Residue Replacements in a Nanobody Against an Imm33 Domain-Containing Immunity Protein

The target is the bacterial immunity protein Imm33 domain-containing protein, and the binder is a nanobody. Each chain is numbered sequentially from its first residue.

Target sequence: MSKKFKLRADEIKDVAKGCGGCIATDMITVHGKKVGYMYRDEPRNDMDSGWCFMWGKESEKYMDDPSNHEIYDVNTIANYSPDIVEFLDAPYGSAFERNAEGKLVEIDD

Starting nanobody, the first current lead: QVQLVESGGALVQPGGSLRLSCAASGFTGIILGMRWYRQAPGKEREWVAGMYKSGGFISYEDSVKGRFTISRDDARNTVYLQMNSLKPEDTAVYYCNVRSRGSYWGQGTQVTVSS

Co-folded model of the target and the binder:
Amino acid sequence: MSKKFKLRADEIKDVAKGCGGCIATDMITVHGKKVGYMYRDEPRNDMDSGWCFMWGKESEKYMDDPSNHEIYDVNTIANYSPDIVEFLDAPYGSAFERNAEGKLVEIDD
Amino acid sequence: QVQLVESGGALVQPGGSLRLSCAASGFTGIILGMRWYRQAPGKEREWVAGMYKSGGFISYEDSVKGRFTISRDDARNTVYLQMNSLKPEDTAVYYCNVRSRGSYWGQGTQVTVSS
Repeated sequence: MSKKFKLRADEIKDVAKGCGGCIATDMITVHGKKVGYMYRDEPRNDMDSGWCFMWGKESEKYMDDPSNHEIYDVNTIANYSPDIVEFLDAPYGSAFERNAEGKLVEIDD
Repeated sequence: QVQLVESGGALVQPGGSLRLSCAASGFTGIILGMRWYRQAPGKEREWVAGMYKSGGFISYEDSVKGRFTISRDDARNTVYLQMNSLKPEDTAVYYCNVRSRGSYWGQGTQVTVSS
């Protein structure tokens, strides 16, 4: 199945190369929304960063549909939302949410 | 409030099977991920298995691949770990962990694999 991504492959720049894979919702890559919530789990394999990225306002029905999610290179998501780059080294278990001023800030559990 | 309650831990002989359960309650946000960890005496807690809510994206630590299966029952809001071909090295306290907007831990259930 082919998704209609907002950025073409030739528009992707190396801003977070070598950071591994991640999971992200289509709200970012297909609908062009900035990352509004991100969290880091233990890596699922040697290629995985453990990061999961989402718009943060997805409905439960949207999140429950497997076709709305995909594995990407972290670098790809960083092209859609460059402000994630400064947080990519955060420890496993970290989470960040976009606040009312439009900035990603770490959230406590 | 939010509670995760593990059960199913027991004493079992090598080669045996156990099914661990993690009953989740009190969540007001969307559950995003479900994981199992274990901690053996004198060792650091280690990740065992995980699943992303919406399509699986299921993964396992190498030493348990083919022997353990993570699964869930949405109707019961419960996460399972089916453990087959158990070895003495699997002896540990097993913890379930759930990601919502926070990260939540259960109290653990003891698994002992011994002759």

All structures and binding effects described here were computed, not measured.

1. The first mutant carried p.Lys53Tyr, a replacement in CDR2, and showed a predicted loss against the current lead. The binder's Lys53 had formed salt bridges with Glu60 and Asp64 of the target, whereas Tyr53 held no lasting contact there. Neighboring Ser54 did pick up contacts with target Met63. The likely reason for the loss is that a neutral side chain cannot replace a positive charge facing two acids. The lead stayed as it was.

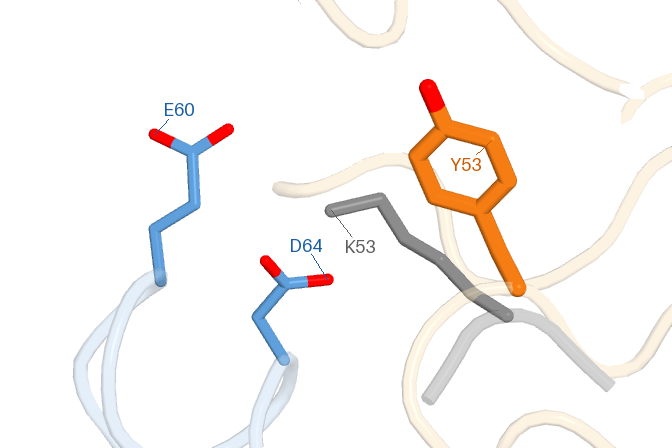
Close-up of p.Lys53Tyr, with the old side chain in gray, the new one in orange, and target residues Glu60 and Asp64 in blue. These views use one predicted model apiece and draw its polar contacts as dashes; the text follows the consensus of the predictions, so the two can differ.

2. Next came p.Arg99Ser, in CDR3, and the predicted loss was large. In the lead, Arg99 packed against target Tyr39, hydrogen-bonded to the backbone of Gly93 and formed a salt bridge with Asp109. The mutant's pose could not be predicted with confidence, so its new contacts are unknown. Serine is short and uncharged, which probably left it unable to do the work of arginine. The starting design remained the lead.

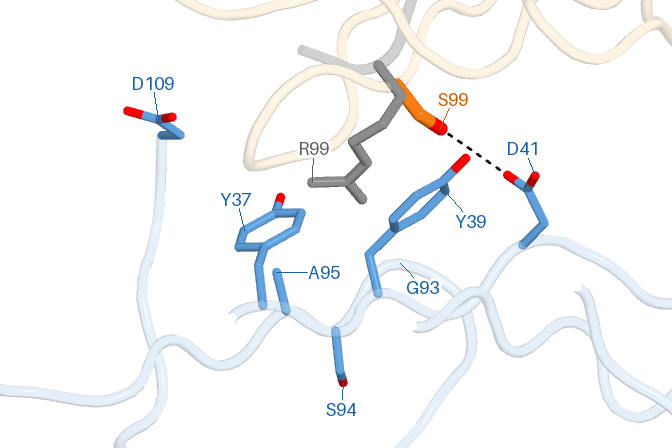
Close-up of p.Arg99Ser, with target residues including Tyr39, Gly93 and Asp109.

3. The third mutant combined p.Leu32Tyr in CDR1 with p.Lys53Arg and p.Gly56Ala in CDR2, and together they gave a predicted gain. Leu32 had packed on target residues Tyr37, Tyr39 and Met54; Tyr32 kept all of these and added Met63. Arg53 preserved the salt bridges of Lys53 with Glu60 and Asp64, and also packed on Met63. Ala56 had no steady contact, as was true of Gly56. Broader packing with the positive charge retained may explain the gain, but the three effects cannot be separated. All three replacements were carried forward.

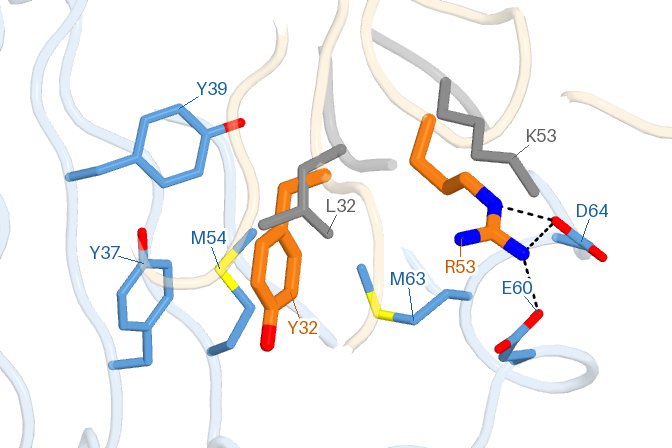
Close-up of p.Leu32Tyr and p.Lys53Arg, with target residues including Tyr37, Tyr39, Met54, Glu60, Met63 and Asp64.

4. With p.Tyr52Met, another CDR2 replacement, the result was a further predicted gain. Tyr52 had packed on Ile23, Cys52, Met54 and His69 of the target and hydrogen-bonded to His69. Met52 kept only the packing on Ile23 and His69. Nearby, the binder's Trp47 gained packing on Arg44, Arg53 on Glu60, and Ser54 on Asp64. Position 52 itself therefore lost contacts, and the gain is not clearly explained; the new neighboring contacts may have contributed. Met52 joined the lead.

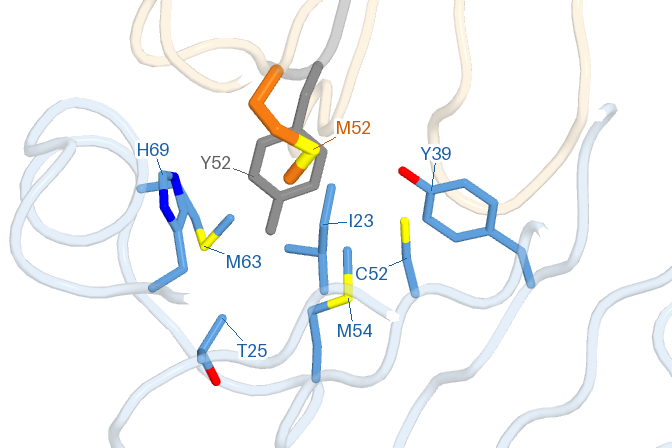
Close-up of p.Tyr52Met, with target residues including Ile23, Met54 and His69.

5. In CDR3, p.Gly102Asp brought a predicted loss. Gly102 had made only marginal contact with target Tyr37 and Asp109. Its replacement set a negative charge close to Asp109, itself negative, so repulsion between like charges is a plausible cause. Elsewhere, the binder's Ser54 lost its hydrogen bond to target His69, and Arg35 exchanged a hydrogen bond to the backbone of Glu42 for a salt bridge with Asp41. Gly102 was kept.

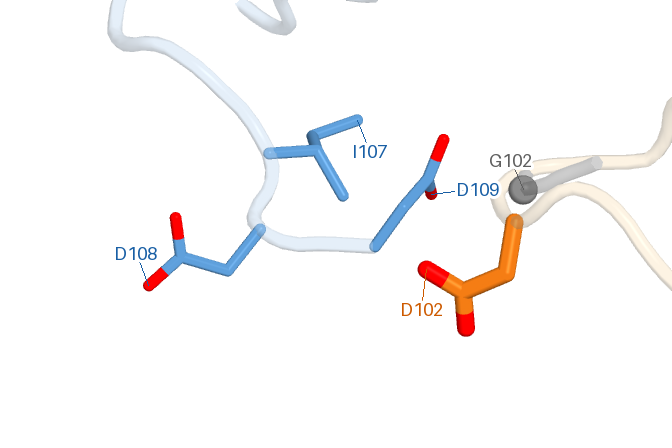
Close-up of p.Gly102Asp, with target residues Ile107, Asp108 and Asp109.

6. The sixth mutant paired p.Ser100Glu with p.Arg101Lys, both in CDR3, and the predicted loss was large. The backbone of residue 100 kept its hydrogen bond to target Tyr37. Lys101 also kept the salt bridge that Arg101 had made with Glu97, but no longer packed on Ile107. One possible reason is that Glu100 added negative charge near an already acidic target surface. The two replacements were not tested apart, so neither can be singled out, and neither was carried forward.

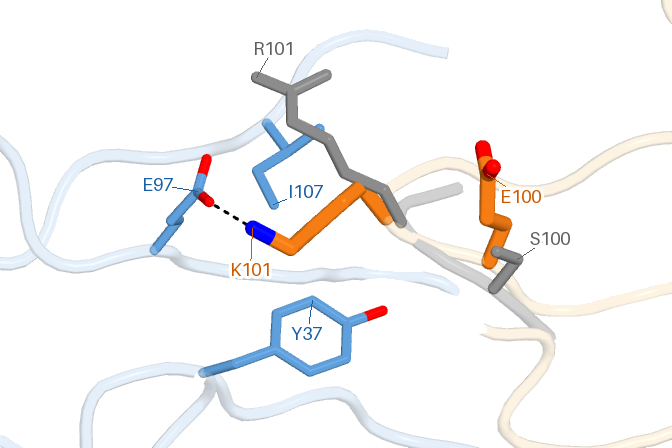
Close-up of p.Ser100Glu and p.Arg101Lys, with target residues Tyr37, Glu97 and Ile107.

7. At position 30, in CDR1, p.Ile30Ser produced a large predicted loss. Ile30 had packed on Ser59 and Glu60 of the target. Ser30 instead hydrogen-bonded to the backbone of Glu58, while Trp47 lost its packing on Arg44 and Arg53 its packing on Glu60. The new hydrogen bond evidently did not compensate, probably because serine offers much less nonpolar surface than isoleucine. Ile30 stayed in the lead.

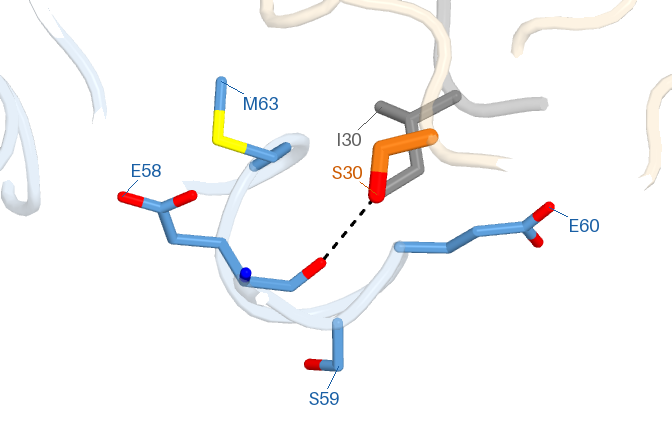
Close-up of p.Ile30Ser, with target residues Glu58, Ser59, Glu60 and Met63.

8. Three replacements, p.Tyr32Asn in CDR1, p.Met52Asp in CDR2 and p.Arg99Tyr in CDR3, were made together, and a large predicted loss followed. In the lead, Tyr32 packed on target Tyr37, Tyr39, Met54 and Met63; Met52 packed on Ile23 and His69; and Arg99 packed on Tyr39 and bridged to Asp41. No reliable pose emerged for the mutant. Swapping two nonpolar contacts for polar or charged side chains was probably unfavorable, though the shares of the three remain unknown. The lead did not change.

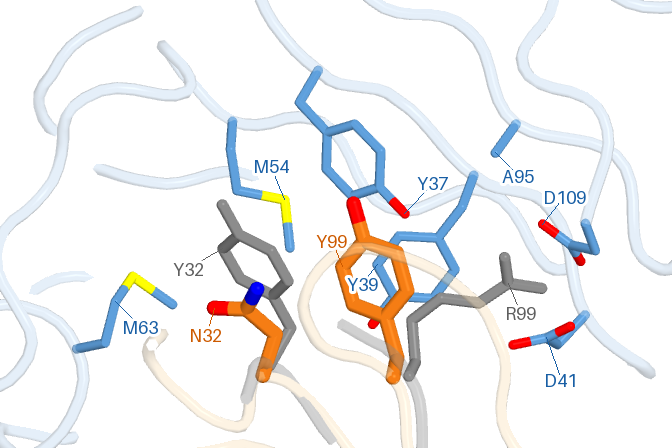
Close-up of p.Tyr32Asn and p.Arg99Tyr, the mutant laid onto the earlier design's pose, with target residues including Tyr37, Tyr39, Asp41 and Met54.

9. The ninth mutant had p.Arg99Tyr as its only replacement, and again the predicted loss was large. Tyr99 still packed on target Tyr39, added packing on Gly93 and hydrogen-bonded to the backbone of Arg40. What it gave up was the salt bridge of Arg99 with Asp41. The missing positive charge is the likeliest explanation, because the ring itself was well supplied with contacts. This replacement alone was thus enough for a large predicted loss, and Arg99 was retained.

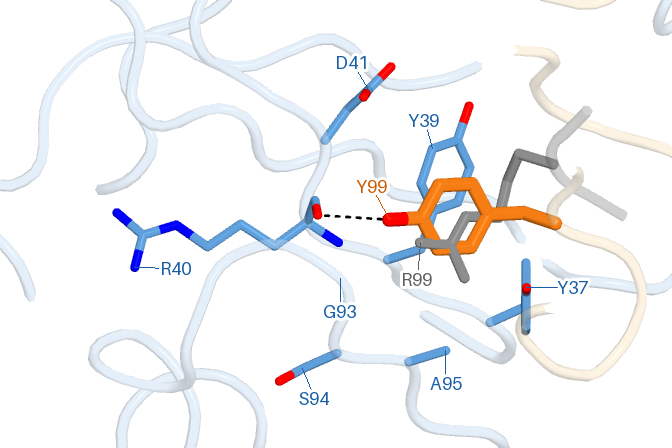
Close-up of p.Arg99Tyr, with target residues including Tyr39, Arg40, Asp41 and Gly93.

10. A large predicted loss also met the pair p.Tyr32Val, in CDR1, and p.Ser103Tyr, in CDR3. Val32 packed only on target Tyr39, giving up the contacts of Tyr32 with Tyr37, Met54 and Met63. Tyr103, by contrast, gained packing on Gly93 and a backbone hydrogen bond to Asp109, which Ser103 had only grazed. Valine's smaller size may account for the lost packing, but the pair was not split, so the blame cannot be assigned. Both were dropped.

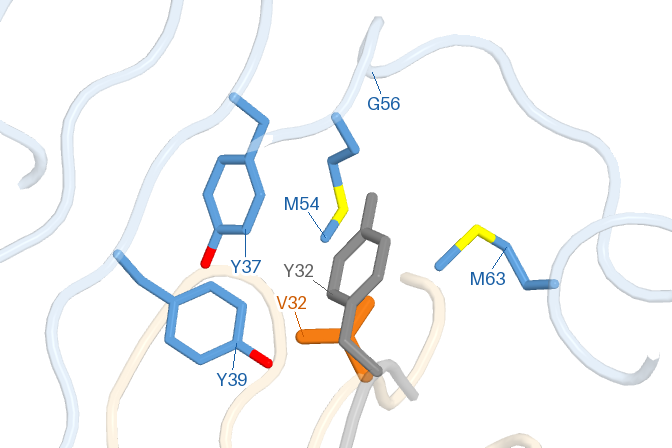
Close-up of p.Tyr32Val, with target residues including Tyr37, Tyr39, Met54 and Met63.

11. For p.Arg35Gly, in CDR1, the prediction was a large loss. Arg35 had packed on target Asp41 and hydrogen-bonded to the backbone of Glu42; Gly35 had no steady contact. The binder's Tyr37 and Ser54 also lost their hydrogen bonds to Glu42 and His69. Glycine has no side chain with which to reach the target or offset its acids, which probably explains much of the loss. Arg35 remained.

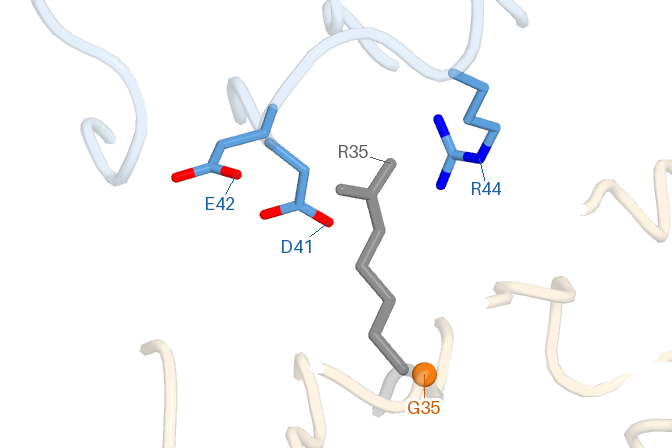
Close-up of p.Arg35Gly, with target residues Asp41, Glu42 and Arg44.

12. The CDR2 replacement p.Ser54Lys led to a predicted loss. Ser54 had packed on target Asp64 and Pro66 and hydrogen-bonded to His69, but Lys54 retained only the packing on Asp64. Around it, Arg53 lost packing on Glu60, and Phe57 on Glu70. A positive charge beside an acid might look attractive, yet here it apparently did not repay the contacts lost by the smaller serine. Ser54 was kept.

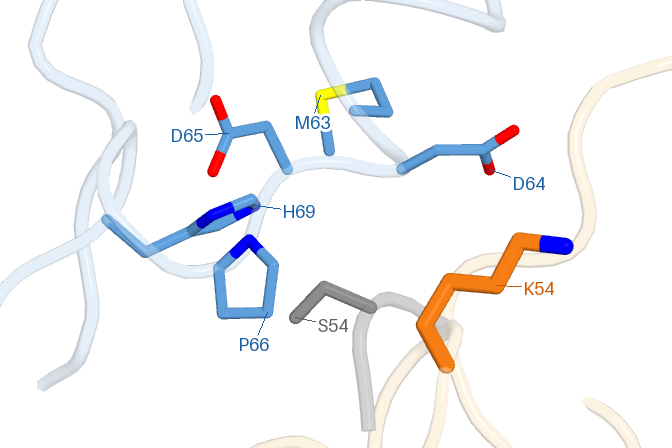
Close-up of p.Ser54Lys, with target residues including Asp64, Pro66 and His69.

13. Two CDR2 replacements, p.Arg53Tyr and p.Phe57Leu, were combined in the next mutant, which had a large predicted loss. Arg53 had packed on target Glu60, Met63 and Asp64 and bridged to both acids; Tyr53 made only slight contact with Asp64. Leu57 kept the packing of Phe57 on Ile23 and Ile71 but lost His69 and Glu70. Loss of charge at 53 and of aromatic surface at 57 are both plausible contributors, in unknown proportion. The lead was unchanged.

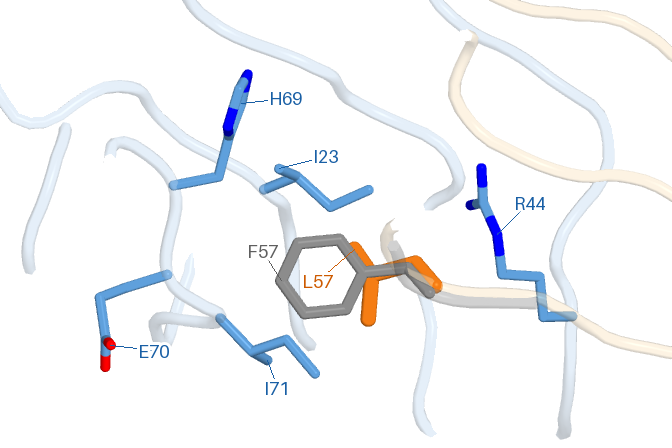
Close-up of p.Phe57Leu, with target residues including Ile23, His69, Glu70 and Ile71.

14. The combination of p.Ser54Phe in CDR2 with p.Arg99Lys and p.Ser100Asp in CDR3 gave a large predicted loss. The lead had Ser54 against target Asp64, Pro66 and His69, Arg99 against Tyr39 and Asp41, and the backbone of Ser100 hydrogen-bonded to Tyr37. No trustworthy pose was obtained, so the fate of these contacts is unknown. Lysine does keep the positive charge of arginine, so charge loss at 99 cannot be the reason. None of the three was adopted.

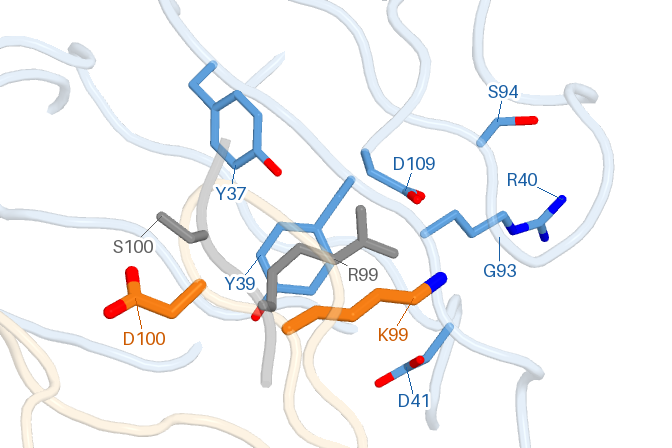
Close-up of p.Arg99Lys and p.Ser100Asp, with target residues including Tyr37, Tyr39, Asp41 and Gly93.

15. Replacement p.Gly29Phe, in CDR1, resulted in a large predicted loss. Gly29 had no steady contact with the target, and the mutant's pose was too uncertain to interpret. The contacts therefore do not explain the result; a large side chain in place of none may have disturbed the loop. Gly29 stayed for the time being.

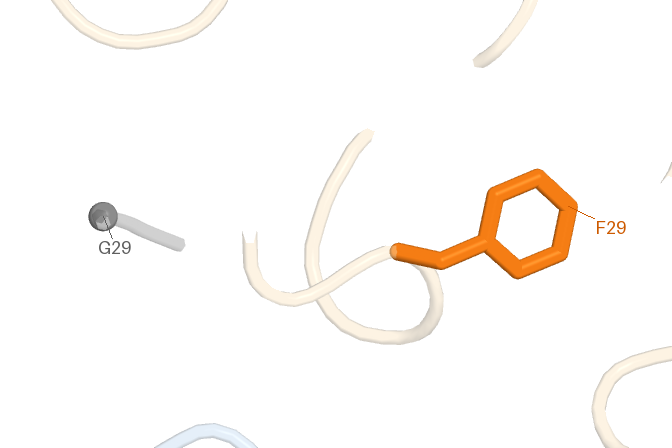
Close-up of p.Gly29Phe, the mutant laid onto the earlier design's pose, with no target residue near enough to be drawn.

16. Another triple mutant joined p.Gly29Glu in CDR1 to p.Ala56Pro and p.Phe57Asp in CDR2, and its predicted loss was large. Glu29 touched nothing steadily, and Pro56 lost the packing of Ala56 on target Pro66. Asp57 formed a salt bridge with Arg44 but lost the packing of Phe57 on His69, Glu70 and Ile71. A small charged residue is probably a poor stand-in for a large aromatic one here, though the separate contributions are unresolved. The lead carried on intact.

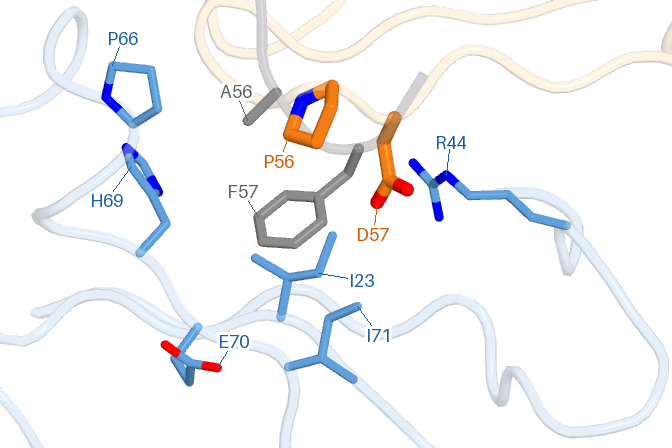
Close-up of p.Ala56Pro and p.Phe57Asp, with target residues including Ile23, Arg44, Pro66, His69 and Ile71.

17. Two CDR1 replacements, p.Gly29Ser and p.Gly33Ser, were made together, and the mutant showed a predicted gain. Ser29, like Gly29, had no steady target contact. Ser33 formed a hydrogen bond to target Tyr39, where Gly33 had made no steady contact. That added polar contact is a reasonable explanation, although a contribution from Ser29 cannot be excluded. Both serines entered the lead.

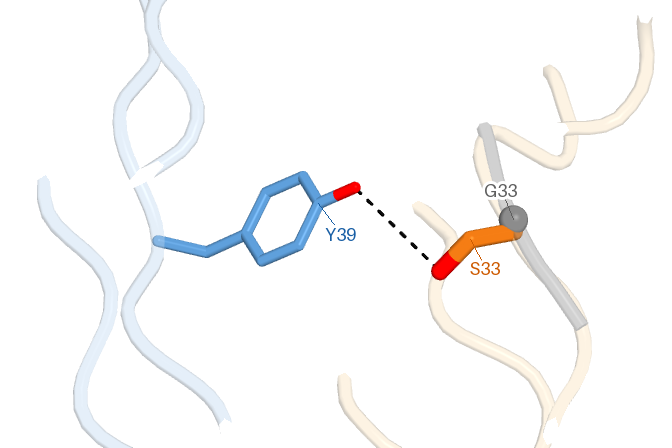
Close-up of p.Gly33Ser, with target residue Tyr39.

18. The pair p.Arg35His, in CDR1, and p.Ser54Asn, in CDR2, came out with a predicted loss. His35 packed on and hydrogen-bonded to target Asp41 but lost the hydrogen bond of Arg35 to the backbone of Glu42. Asn54 kept every contact of Ser54, with Asp64, Pro66 and His69. Histidine's weaker positive charge beside these acids may have mattered, yet the pair was not separated. Arg35 and Ser54 were retained.

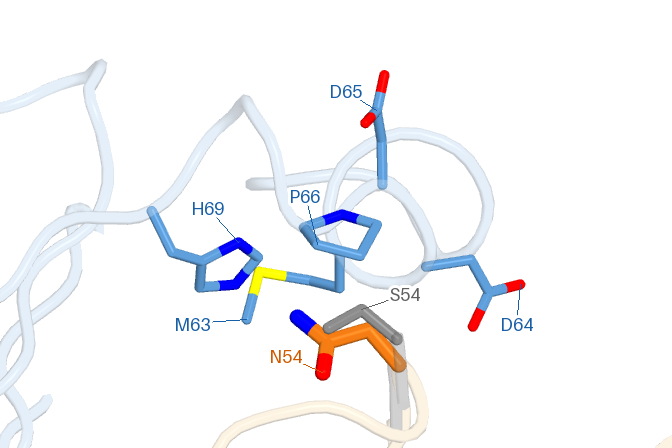
Close-up of p.Ser54Asn, with target residues including Asp64, Pro66 and His69.

19. The last mutant bore p.Ser59Gln, at the end of CDR2, and had a predicted loss. Ser59 and Gln59 both packed on target Arg44, so the contacts give no explanation. The lead kept Ser59.

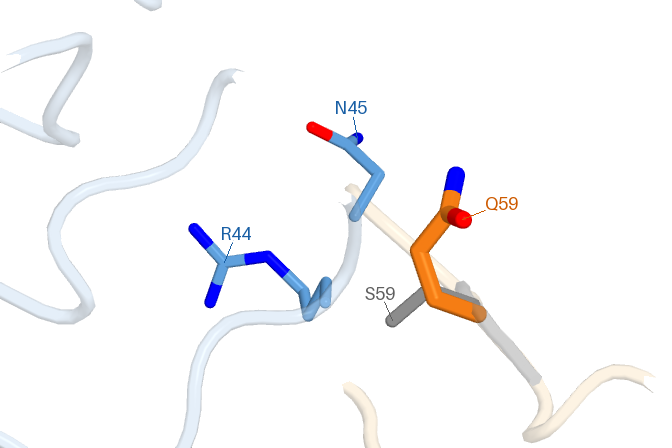
Close-up of p.Ser59Gln, with target residues Arg44 and Asn45.

The best design was therefore the mutant from paragraph 17, carrying p.Gly29Ser, p.Leu32Tyr, p.Gly33Ser, p.Tyr52Met, p.Lys53Arg and p.Gly56Ala, with a large predicted gain over the start.

Final nanobody: QVQLVESGGALVQPGGSLRLSCAASGFTSIIYSMRWYRQAPGKEREWVAGMMRSGAFISYEDSVKGRFTISRDDARNTVYLQMNSLKPEDTAVYYCNVRSRGSYWGQGTQVTVSS

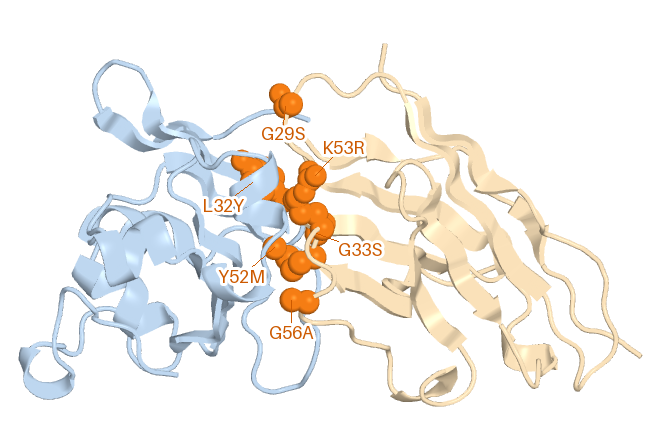
The whole final complex, with the target in pale blue, the binder in pale orange, and the side chains that differ from the start as orange spheres.

What this target wants from a binder, as far as the predictions show, is positive charge set among nonpolar contacts. They favored arginine at 35, 53 and 99, facing an acidic surface that includes target Asp41, Glu42, Glu60 and Asp64. Neutral replacements tested alone at 35 and 99 gave large losses, and tyrosine at 53 a smaller one. Lysine at 99 was tried only in company, so its own effect is open.

Nonpolar surface was favored at 30, where isoleucine clearly outperformed serine, and at 52, where methionine improved on tyrosine for reasons the contacts leave unclear. Tyrosine at 32 and phenylalanine at 57 had broad packing and look worth keeping, but their replacements were always tested in combination.

Serine suited position 54 better than lysine did, and position 59 better than glutamine. Serine at 33 probably helped through Tyr39. The predictions advise against a bulky aromatic at 29 and a negative charge at 102, close to target Asp109. Added acids at 100 appeared only in losing combinations, so caution there is sensible but unproven.